Nanobody variants against a bacterial nucleotidyl transferase domain

A phenylalanine on a helix, with two tyrosines nearby, is the most distinctive residue of this site on a bacterial polymerase nucleotidyl transferase domain-containing protein. All structures and binding effects described here were predicted by computation, and none was measured.

Target sequence: MKKNKILMMIKNSVKSIDPSAIVILFGSYARGDNKKESDIDLLILLNKDSVSRNDEKQIKYPLYEIEFEIGKIISPIVLTLKDWTSKHKITPFYENVTQEGIIL

Starting nanobody sequence: QLQLVESGGGLVQAGGSLRLSCTASGRPEKWGWFRQGPGKEREFVALILWEEGDSYYADSVKGRFTISRDNAKNTLYLQMNSLKSEDTAVYYCAALVRDRVTGRFATYWGKGTRVTVSS

Co-folded model of the target and the binder:
């Protein structure tokens, strides 16, 4: 299965749960130096004040269904846009994702 | 190559219960159950995460089905309660496994076990 088809499946899964969510690919898949064993790293930003455990599970677990179809690991991180642009802005992680990330 | 063997399917009346088993020849990263009803596409039922032990269910089975595992027997279970006619399907065990030589992931599927729920 081609990379572009996999990324579309991921985008559609998240958007079907929350159309306002921003889905960012980062890590080796975003850089283009991914290998067959590489995880697909995702940052998912929700337009809300907080992320409950239920919010997180509703987003993450449908992605784990996709893993079985594609035979690859998907590693999602779910945050609010508010926390991303405030609490996380001063972190090396924020810098790395801002530099290399691709909005799906 | 990982081998998956399902068992426990059969004919059951609506409202009844069955327990499916899946024995694996290796250790998967994730285990799950899928099913394919007559004339339908294969659909997700439940999965369990190896490390965390957390489970996740399709909405259609929440509260009625329970996924569990026995690490000593290398066996995955699906306890199905309050069965409905729409639960009639072939149930497949699925495992996401990393190849120790190549480091690549692959999904392995069992042959399936048939569950028929009569009204």
């Amino acid at each position: 299965m081609k990379k572009n088809k996999i990324l579309m499946m991921i985008k559609n899964s998240v958007k079907s749960i929350d159309p306002s969510a921003i889905v960012i690919l980062f890590g080796s898949y975003a850089r283009g130096d991914n290998k067959k064993e590489s995880d697909i790293d995702l940052l998912i930003l929700l337009n809300k004040d907080s992320v409950s455990r239920n919010d997180e599970k509703q987003i993450k677990y449908p992605l784990y269904e996709i893993e079985f179809e594609i035979g690859k690991i998907i590693s999602p991180i779910v945050l609010t846009l508010k926390d991303w642009t405030s609490k996380h802005k001063i972190t090396p992680f924020y810098e790395n994702v801002t530099q290399e990330g691709i909005i799906l | 190559q990982l081998q998956l063997v399902e068992s426990g399917g059969g004919l059951v009346q609506a409202g009844g219960s069955l327990r499916l088993s899946c024995t694996a020849s290796g250790r998967p990263e994730k285990w799950g159950w899928f099913r394919q009803g007559p004339g339908k596409e294969r659909e997700f039922v439940a999965l369990i995460l190896w490390e965390e032990g957390d489970s996740y269910y399709a909405d259609s089975v929440k509260g009625r089905f329970t996924i569990s595992r026995d690490n000593a027997k290398n066996t995955l279970y699906l306890q199905m309660n309050s069965l409905k006619s729409e639960d009639t399907a072939v149930y497949y065990c699925a495992a996401l496994v990393r190849d120790r030589v190549t480091g690549r992931f692959a999904t392995y599927w069992g042959k399936g076990t048939r569950v028929t729920v009569s009204s």

Residues are numbered sequentially along each chain, without an antibody numbering scheme. In the starting model, target Phe68 was surrounded by binder Lys30, Phe34, Leu47, Ala94 and Thr107. Binder Leu49 lay against target Tyr64, and binder Asp54 and Tyr56 against target Tyr61. Beyond the helix, binder Arg104 and Phe105 reached the target's loop residues Lys36 and Ile73, respectively. Each mutation was made in the running best and compared with it.

1. The mutation p.Arg104Glu was predicted to improve binding. Both side chains rested against target Lys36, and elsewhere binder Lys30 lost contact with target Tyr64. No salt bridge appeared, but replacing a positive charge beside a lysine with a negative one probably eased repulsion. Glu104 was carried forward.

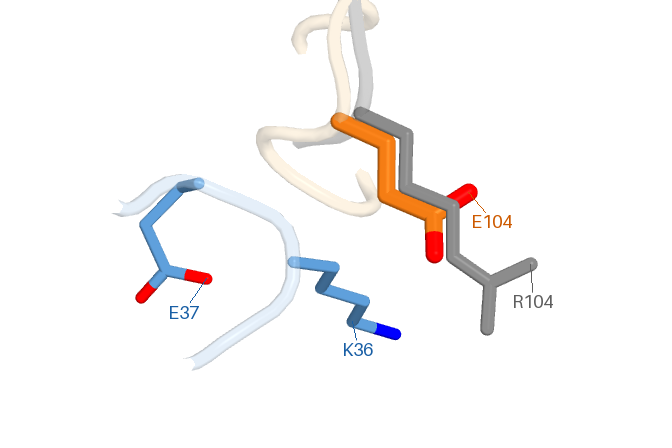
The site of p.Arg104Glu, with the old side chain in gray, the new one in orange, and target Lys36 and Glu37 in blue. Each close-up shows one of several predicted models, with close polar atoms joined by dashes; some don't hold up in repeat predictions, and the text doesn't count them.

2. With p.Lys30Tyr, predicted binding was greatly reduced. The lysine had formed a salt bridge with target Glu67 and leaned on target Phe68, whereas the variant could not be placed reliably on the target. Lysine offers a flexible hydrocarbon stem with a charged tip, a combination that a rigid, neutral ring presumably could not replace. Lys30 was retained.

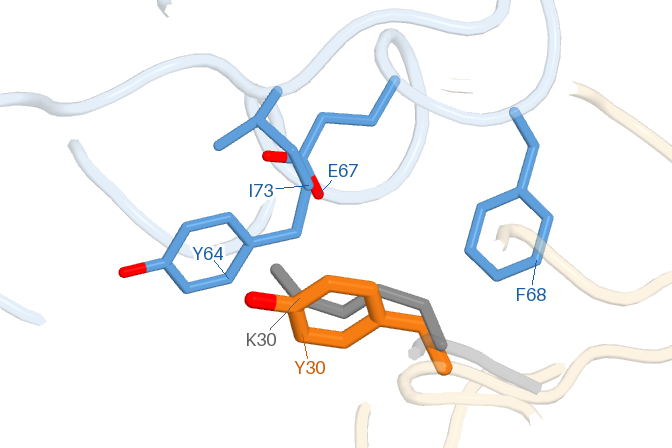
The p.Lys30Tyr variant laid onto the earlier design's pose, with target Tyr64, Glu67, Phe68 and Ile73.

3. The p.Phe105Asn mutation left predicted binding essentially unchanged. Asparagine kept the contact with target Ile73. Binder Arg98 gained a salt bridge to target Asp39 and a contact with Ile73, and binder Lys30 returned to target Tyr64, while binder Leu47 parted from target Glu65. The aromatic ring therefore seemed dispensable, but the running best stayed as it was.

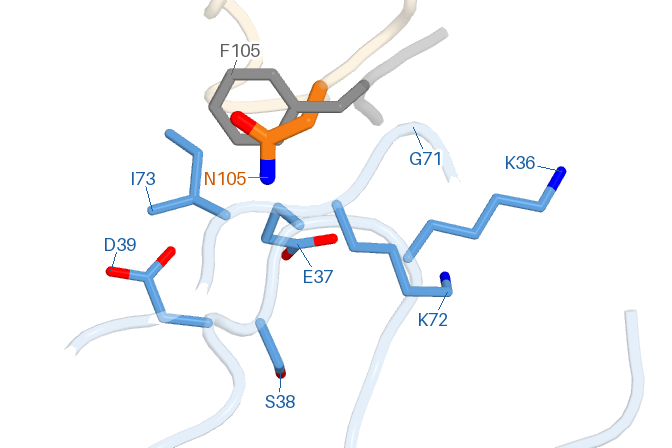
The site of p.Phe105Asn among target residues including Asp39, Gly71, Lys72 and Ile73.

4. The p.Ser55Pro variant underperformed in silico. Both serine and proline only grazed target Tyr61, but the neighbouring binder Asp54 lost its hydrogen bond to that tyrosine. Proline restricts the backbone and may have disturbed the placement of its neighbour, an example of how a peripheral residue can matter indirectly. Ser55 stayed.

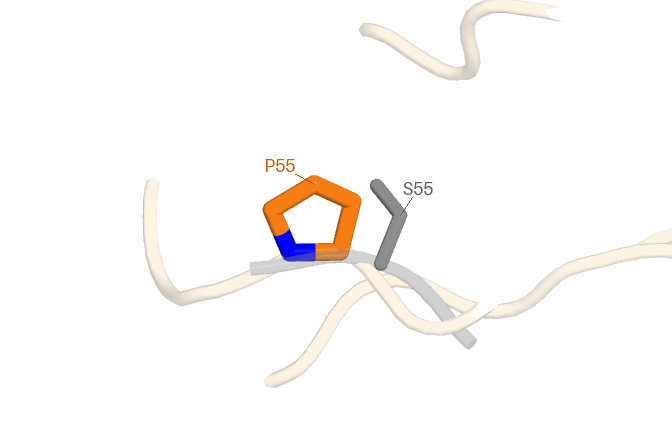
A close-up of p.Ser55Pro, with no target residue near enough to be drawn.

5. Shortening an acidic side chain through p.Glu104Asp was predicted to impair binding. Aspartate stayed against target Lys36 and even formed a salt bridge with it, but its charge also sat close to target Glu37. Binder Leu47 lost contact with target Glu65 as well. Repulsion from Glu37 may have outweighed the new attraction, and the running best kept Glu104.

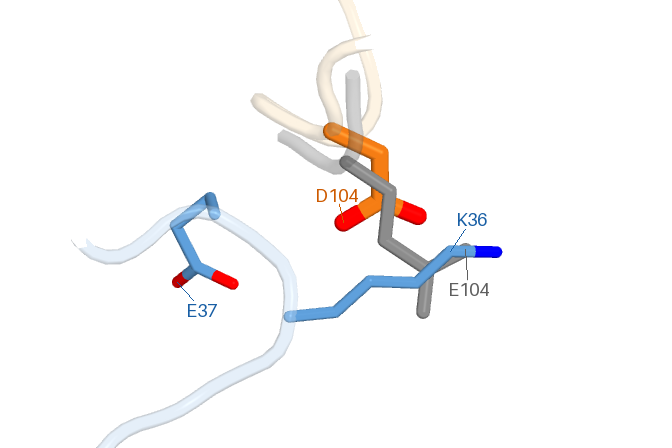
The p.Glu104Asp mutation beside target Lys36 and Glu37.

6. A nanobody carrying p.Glu29Val was predicted to bind worse. Glutamate had made only marginal contact with target Ile73, and valine had no consistent partner on the target. So small a difference in contacts did not explain the result. The mutation was dropped.

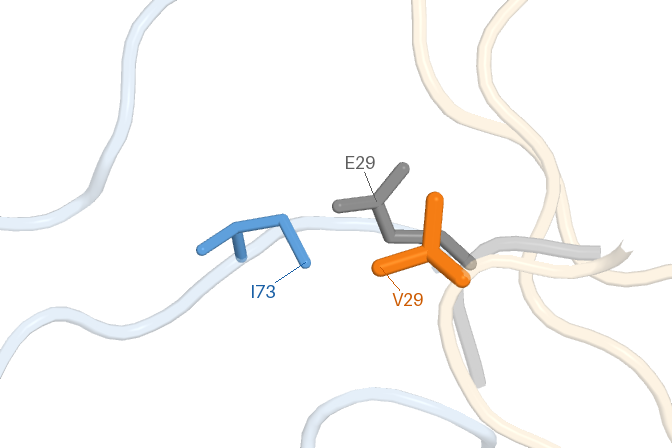
The site of p.Glu29Val, shown with target Ile73.

7. The mutation p.Leu49Trp was expected to hurt binding. Leucine had touched both target Tyr61 and Tyr64, while tryptophan reached only Tyr64. Binder Leu96 gained contact with target Phe68, but binder Asp54 lost its salt bridge to target Lys57 along with its hydrogen bond and packing against Tyr61. The bulky indole probably pushed this part of the interface out of position. Leu49 remained.

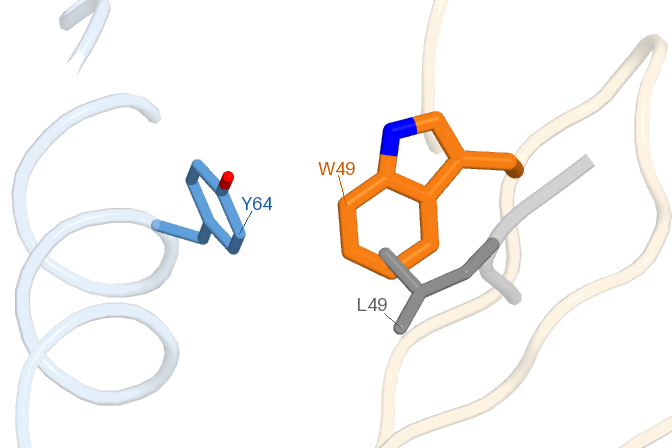
The p.Leu49Trp mutation near target Tyr64, with the old binder laid onto the new pose.

8. At the same position, p.Leu49Gly underperformed by a wide margin in silico. Glycine removed the side chain that had met target Tyr61 and Tyr64, and no dependable model of the complex emerged. The two rings appeared to need a hydrophobic partner of suitable size, although added backbone flexibility could also have contributed. Leucine was again kept.

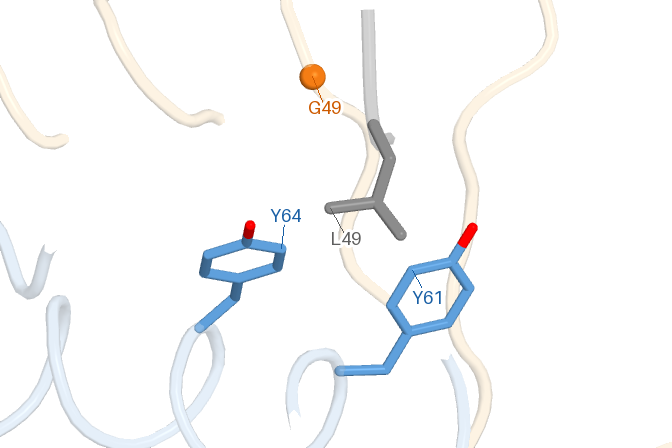
The p.Leu49Gly variant superimposed on the earlier design's pose, with target Tyr61 and Tyr64.

9. Introducing p.Asp54Val sharply reduced predicted binding. Aspartate had formed a salt bridge with target Lys57 and a hydrogen bond with target Tyr61, while also lying against that tyrosine. Valine preserved only the packing. The polar interactions, which a hydrocarbon side chain cannot make, were probably the main value of this position, and Asp54 was retained.

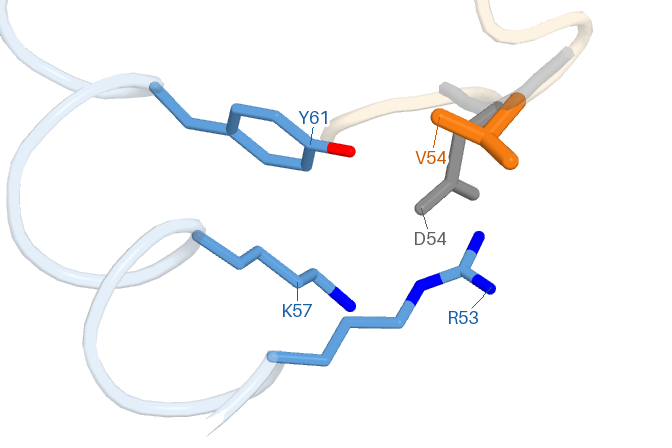
The site of p.Asp54Val, with target Arg53, Lys57 and Tyr61.

10. The p.Thr102Asn variant was predicted to bind worse than the running best. Either residue merely brushed target Glu37, and the only other change was a gained contact between binder Lys30 and target Tyr64. These contacts offered no reason for the decline. Thr102 stayed in place.

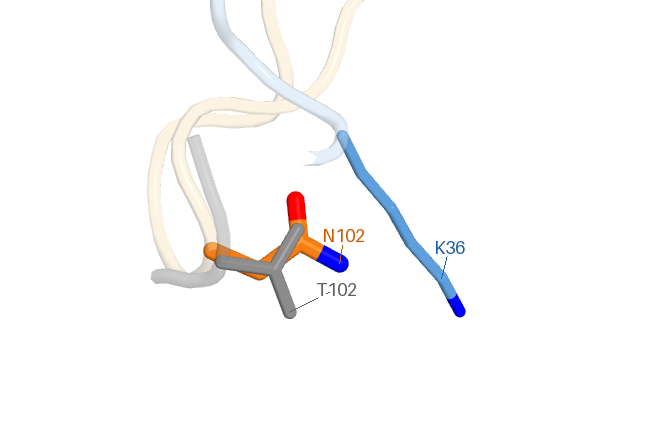
A close-up of p.Thr102Asn with target Lys36.

11. The mutation p.Ala94Tyr was predicted to impair binding severely. Alanine's methyl group had sat against target Phe68, and with tyrosine the binding arrangement became uncertain. Because other binder side chains already surrounded Phe68, a large ring here probably took up space that the target's own ring needed. The running best kept Ala94.

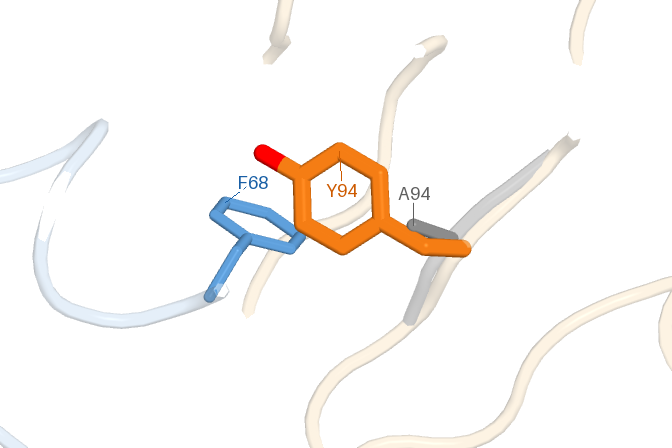
The p.Ala94Tyr variant laid onto the earlier design's pose beside target Phe68.

12. After p.Ala106Ser, predicted binding was about the same. Alanine and serine each made only glancing contact with target Gly71, so the added hydroxyl apparently found little to gain or disturb at this edge of the interface. The mutation was not carried forward.

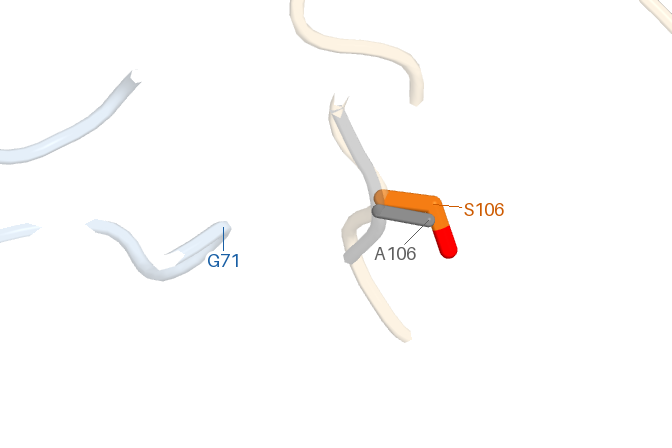
The p.Ala106Ser mutation next to target Gly71.

13. The p.Phe105Ser variant far outperformed the running best in silico. Serine still touched target Ile73. Elsewhere, binder Lys30 gained contact with target Tyr64, binder Leu96 reached target Phe68, and binder Leu47 exchanged target Glu65 for Tyr61. A very small side chain may have let the nanobody settle against the aromatic face of the helix. Asparagine had brought no such benefit, so losing the ring was evidently not enough. Ser105 joined Glu104 in the running best.

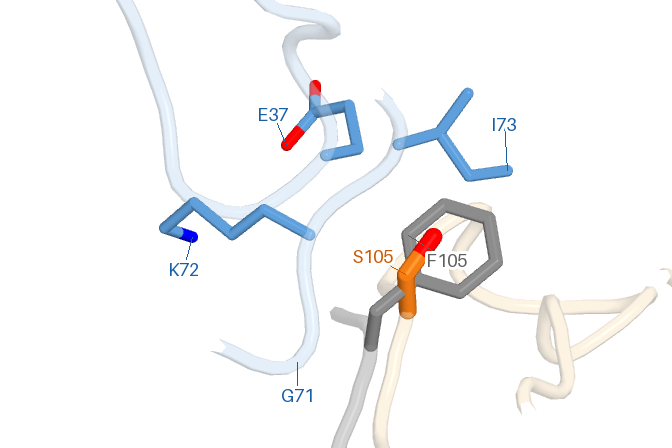
The site of p.Phe105Ser, with target Glu37, Gly71, Lys72 and Ile73.

14. With p.Ala94Leu, predicted binding was reduced. Leucine contacted target Phe68 just as alanine had, so the contacts alone did not reveal the cause. Together with the larger penalty for tyrosine, the result suggested a tight space better suited to a methyl group. Alanine remained.

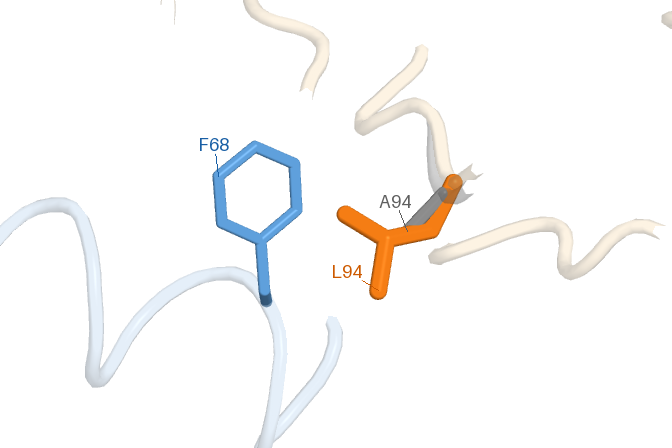
A close-up of p.Ala94Leu and target Phe68.

15. The mutation p.Ser105Tyr was expected to hurt binding considerably. Tyrosine maintained contact with target Ile73, but binder Leu47 lost target Tyr61, and binder Arg98 lost both its salt bridge to target Asp39 and its contact with Ile73. This supported the inference that bulk at position 105 interfered with contacts elsewhere. Ser105 was kept.

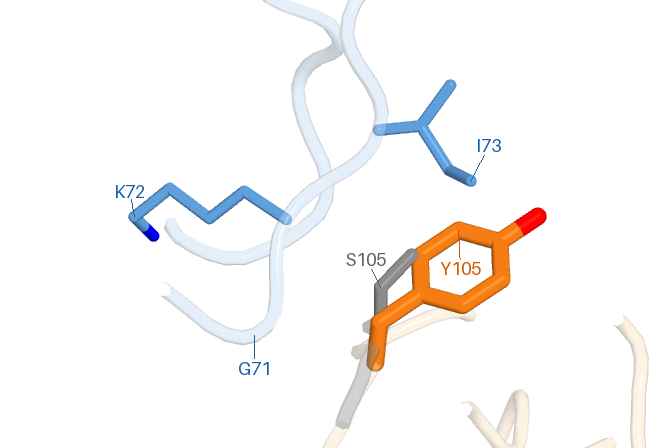
The p.Ser105Tyr mutation alongside target Gly71, Lys72 and Ile73.

16. A nanobody with p.Leu49Tyr was predicted to bind much worse. In this running best, leucine touched target Tyr64, whereas tyrosine touched target Tyr61 too and formed a hydrogen bond to Tyr64. Binder Ser105 also gained a hydrogen bond to the backbone of target Gly71. However, binder Lys30 lost its packing against target Glu67, and binder Leu47 separated from Tyr61. As with tryptophan, accommodating a ring may have cost more than its contacts returned. Leu49 stayed.

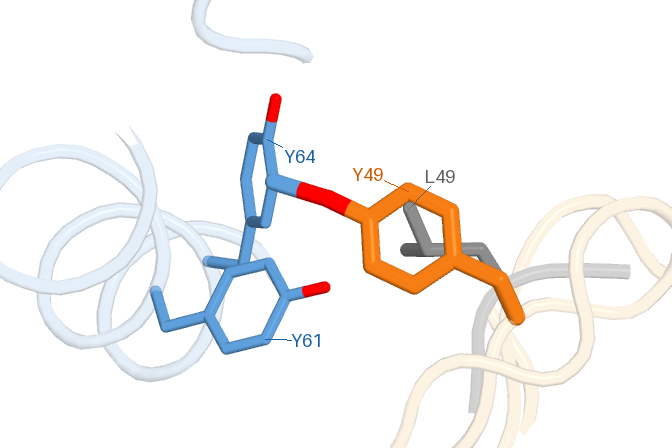
The site of p.Leu49Tyr, with target Tyr61 and Tyr64.

17. The mutation p.Trp31Met was expected to help binding. Both residues lay at the very limit of contact with target Phe68, and binder Leu47 regained target Glu65. The slimmer, more flexible methionine may have eased packing within the nanobody, although its direct contacts left the gain unexplained. Met31 was carried forward with Glu104 and Ser105.

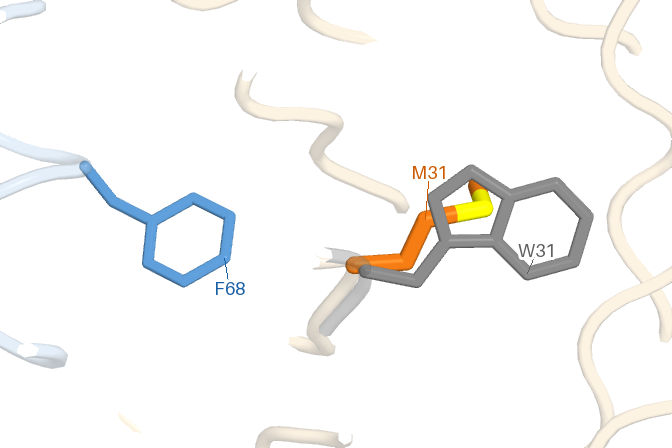
The p.Trp31Met mutation shown with target Phe68.

18. The p.Ser105Gly variant underperformed heavily in silico. The nanobody shifted on the target, and the contact with target Ile73 gave way to a hydrogen bond from the glycine backbone to target Asp41. Binder Leu96 moved from target Gly71 to Ile73. A small side chain thus seemed necessary, perhaps to hold the loop in place or limit its flexibility. Serine was retained.

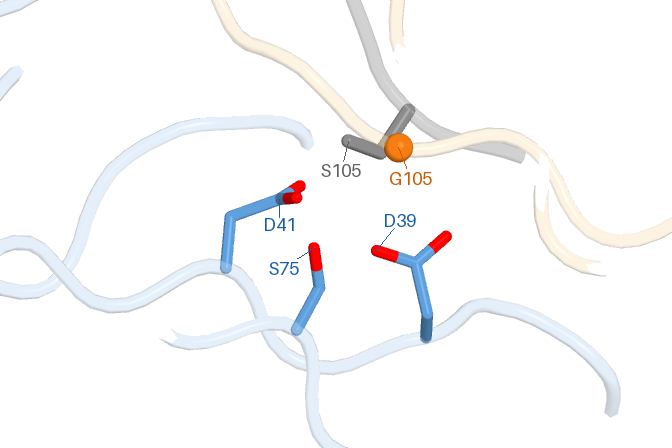
The p.Ser105Gly mutation with target Asp39, Asp41 and Ser75, with the old binder laid onto the new pose.

The best design overall combined p.Trp31Met, p.Arg104Glu and p.Phe105Ser. It was predicted to bind far better than the starting nanobody, and its interface was modelled with confidence.

Final nanobody sequence: QLQLVESGGGLVQAGGSLRLSCTASGRPEKMGWFRQGPGKEREFVALILWEEGDSYYADSVKGRFTISRDNAKNTLYLQMNSLKSEDTAVYYCAALVRDRVTGESATYWGKGTRVTVSS

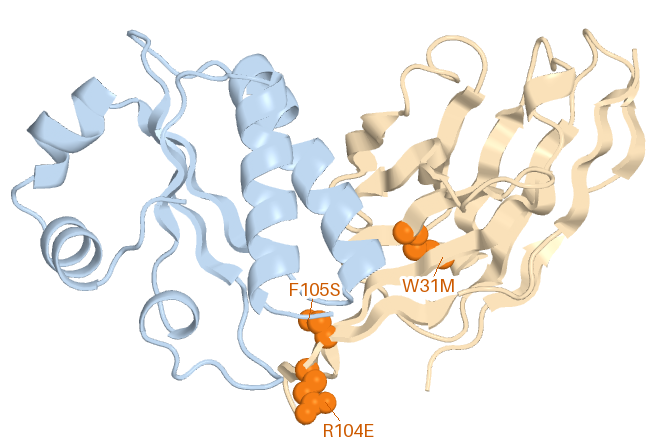
The whole final complex, with the target in pale blue, the binder in pale orange, and the side chains that differ from the start as orange spheres.

Against this target, the predictions favored a close fit around the helix bearing Tyr61, Tyr64 and Phe68. In the final model, binder Lys30, Phe34, Leu47, Ala94, Leu96 and Thr107 enclosed target Phe68, with Thr107 also hydrogen bonding to its backbone. Binder Leu47 and Leu49 spanned both tyrosines, and binder Tyr56 covered target Tyr61 and Pro62. Among the residues tried, a small alanine suited binder position 94 and a medium-sized, aliphatic leucine suited position 49, while methionine was preferred to tryptophan at 31.

Around that core, the predictions favored complementary charges: binder Lys30 facing target Glu67, binder Glu104 beside target Lys36, and binder Asp54 near the target's basic residues, pairing with Lys57 in earlier models and Arg53 in the final one. Beside target Ile73, serine was the best residue tried at binder position 105. The choices to avoid, according to the predictions, were aromatic rings or glycine at binder positions 49 and 105, added bulk at 94, tyrosine or valine in place of the charges at 30 and 54, proline at 55, and a shorter acid at 104 that brought its charge close to target Glu37.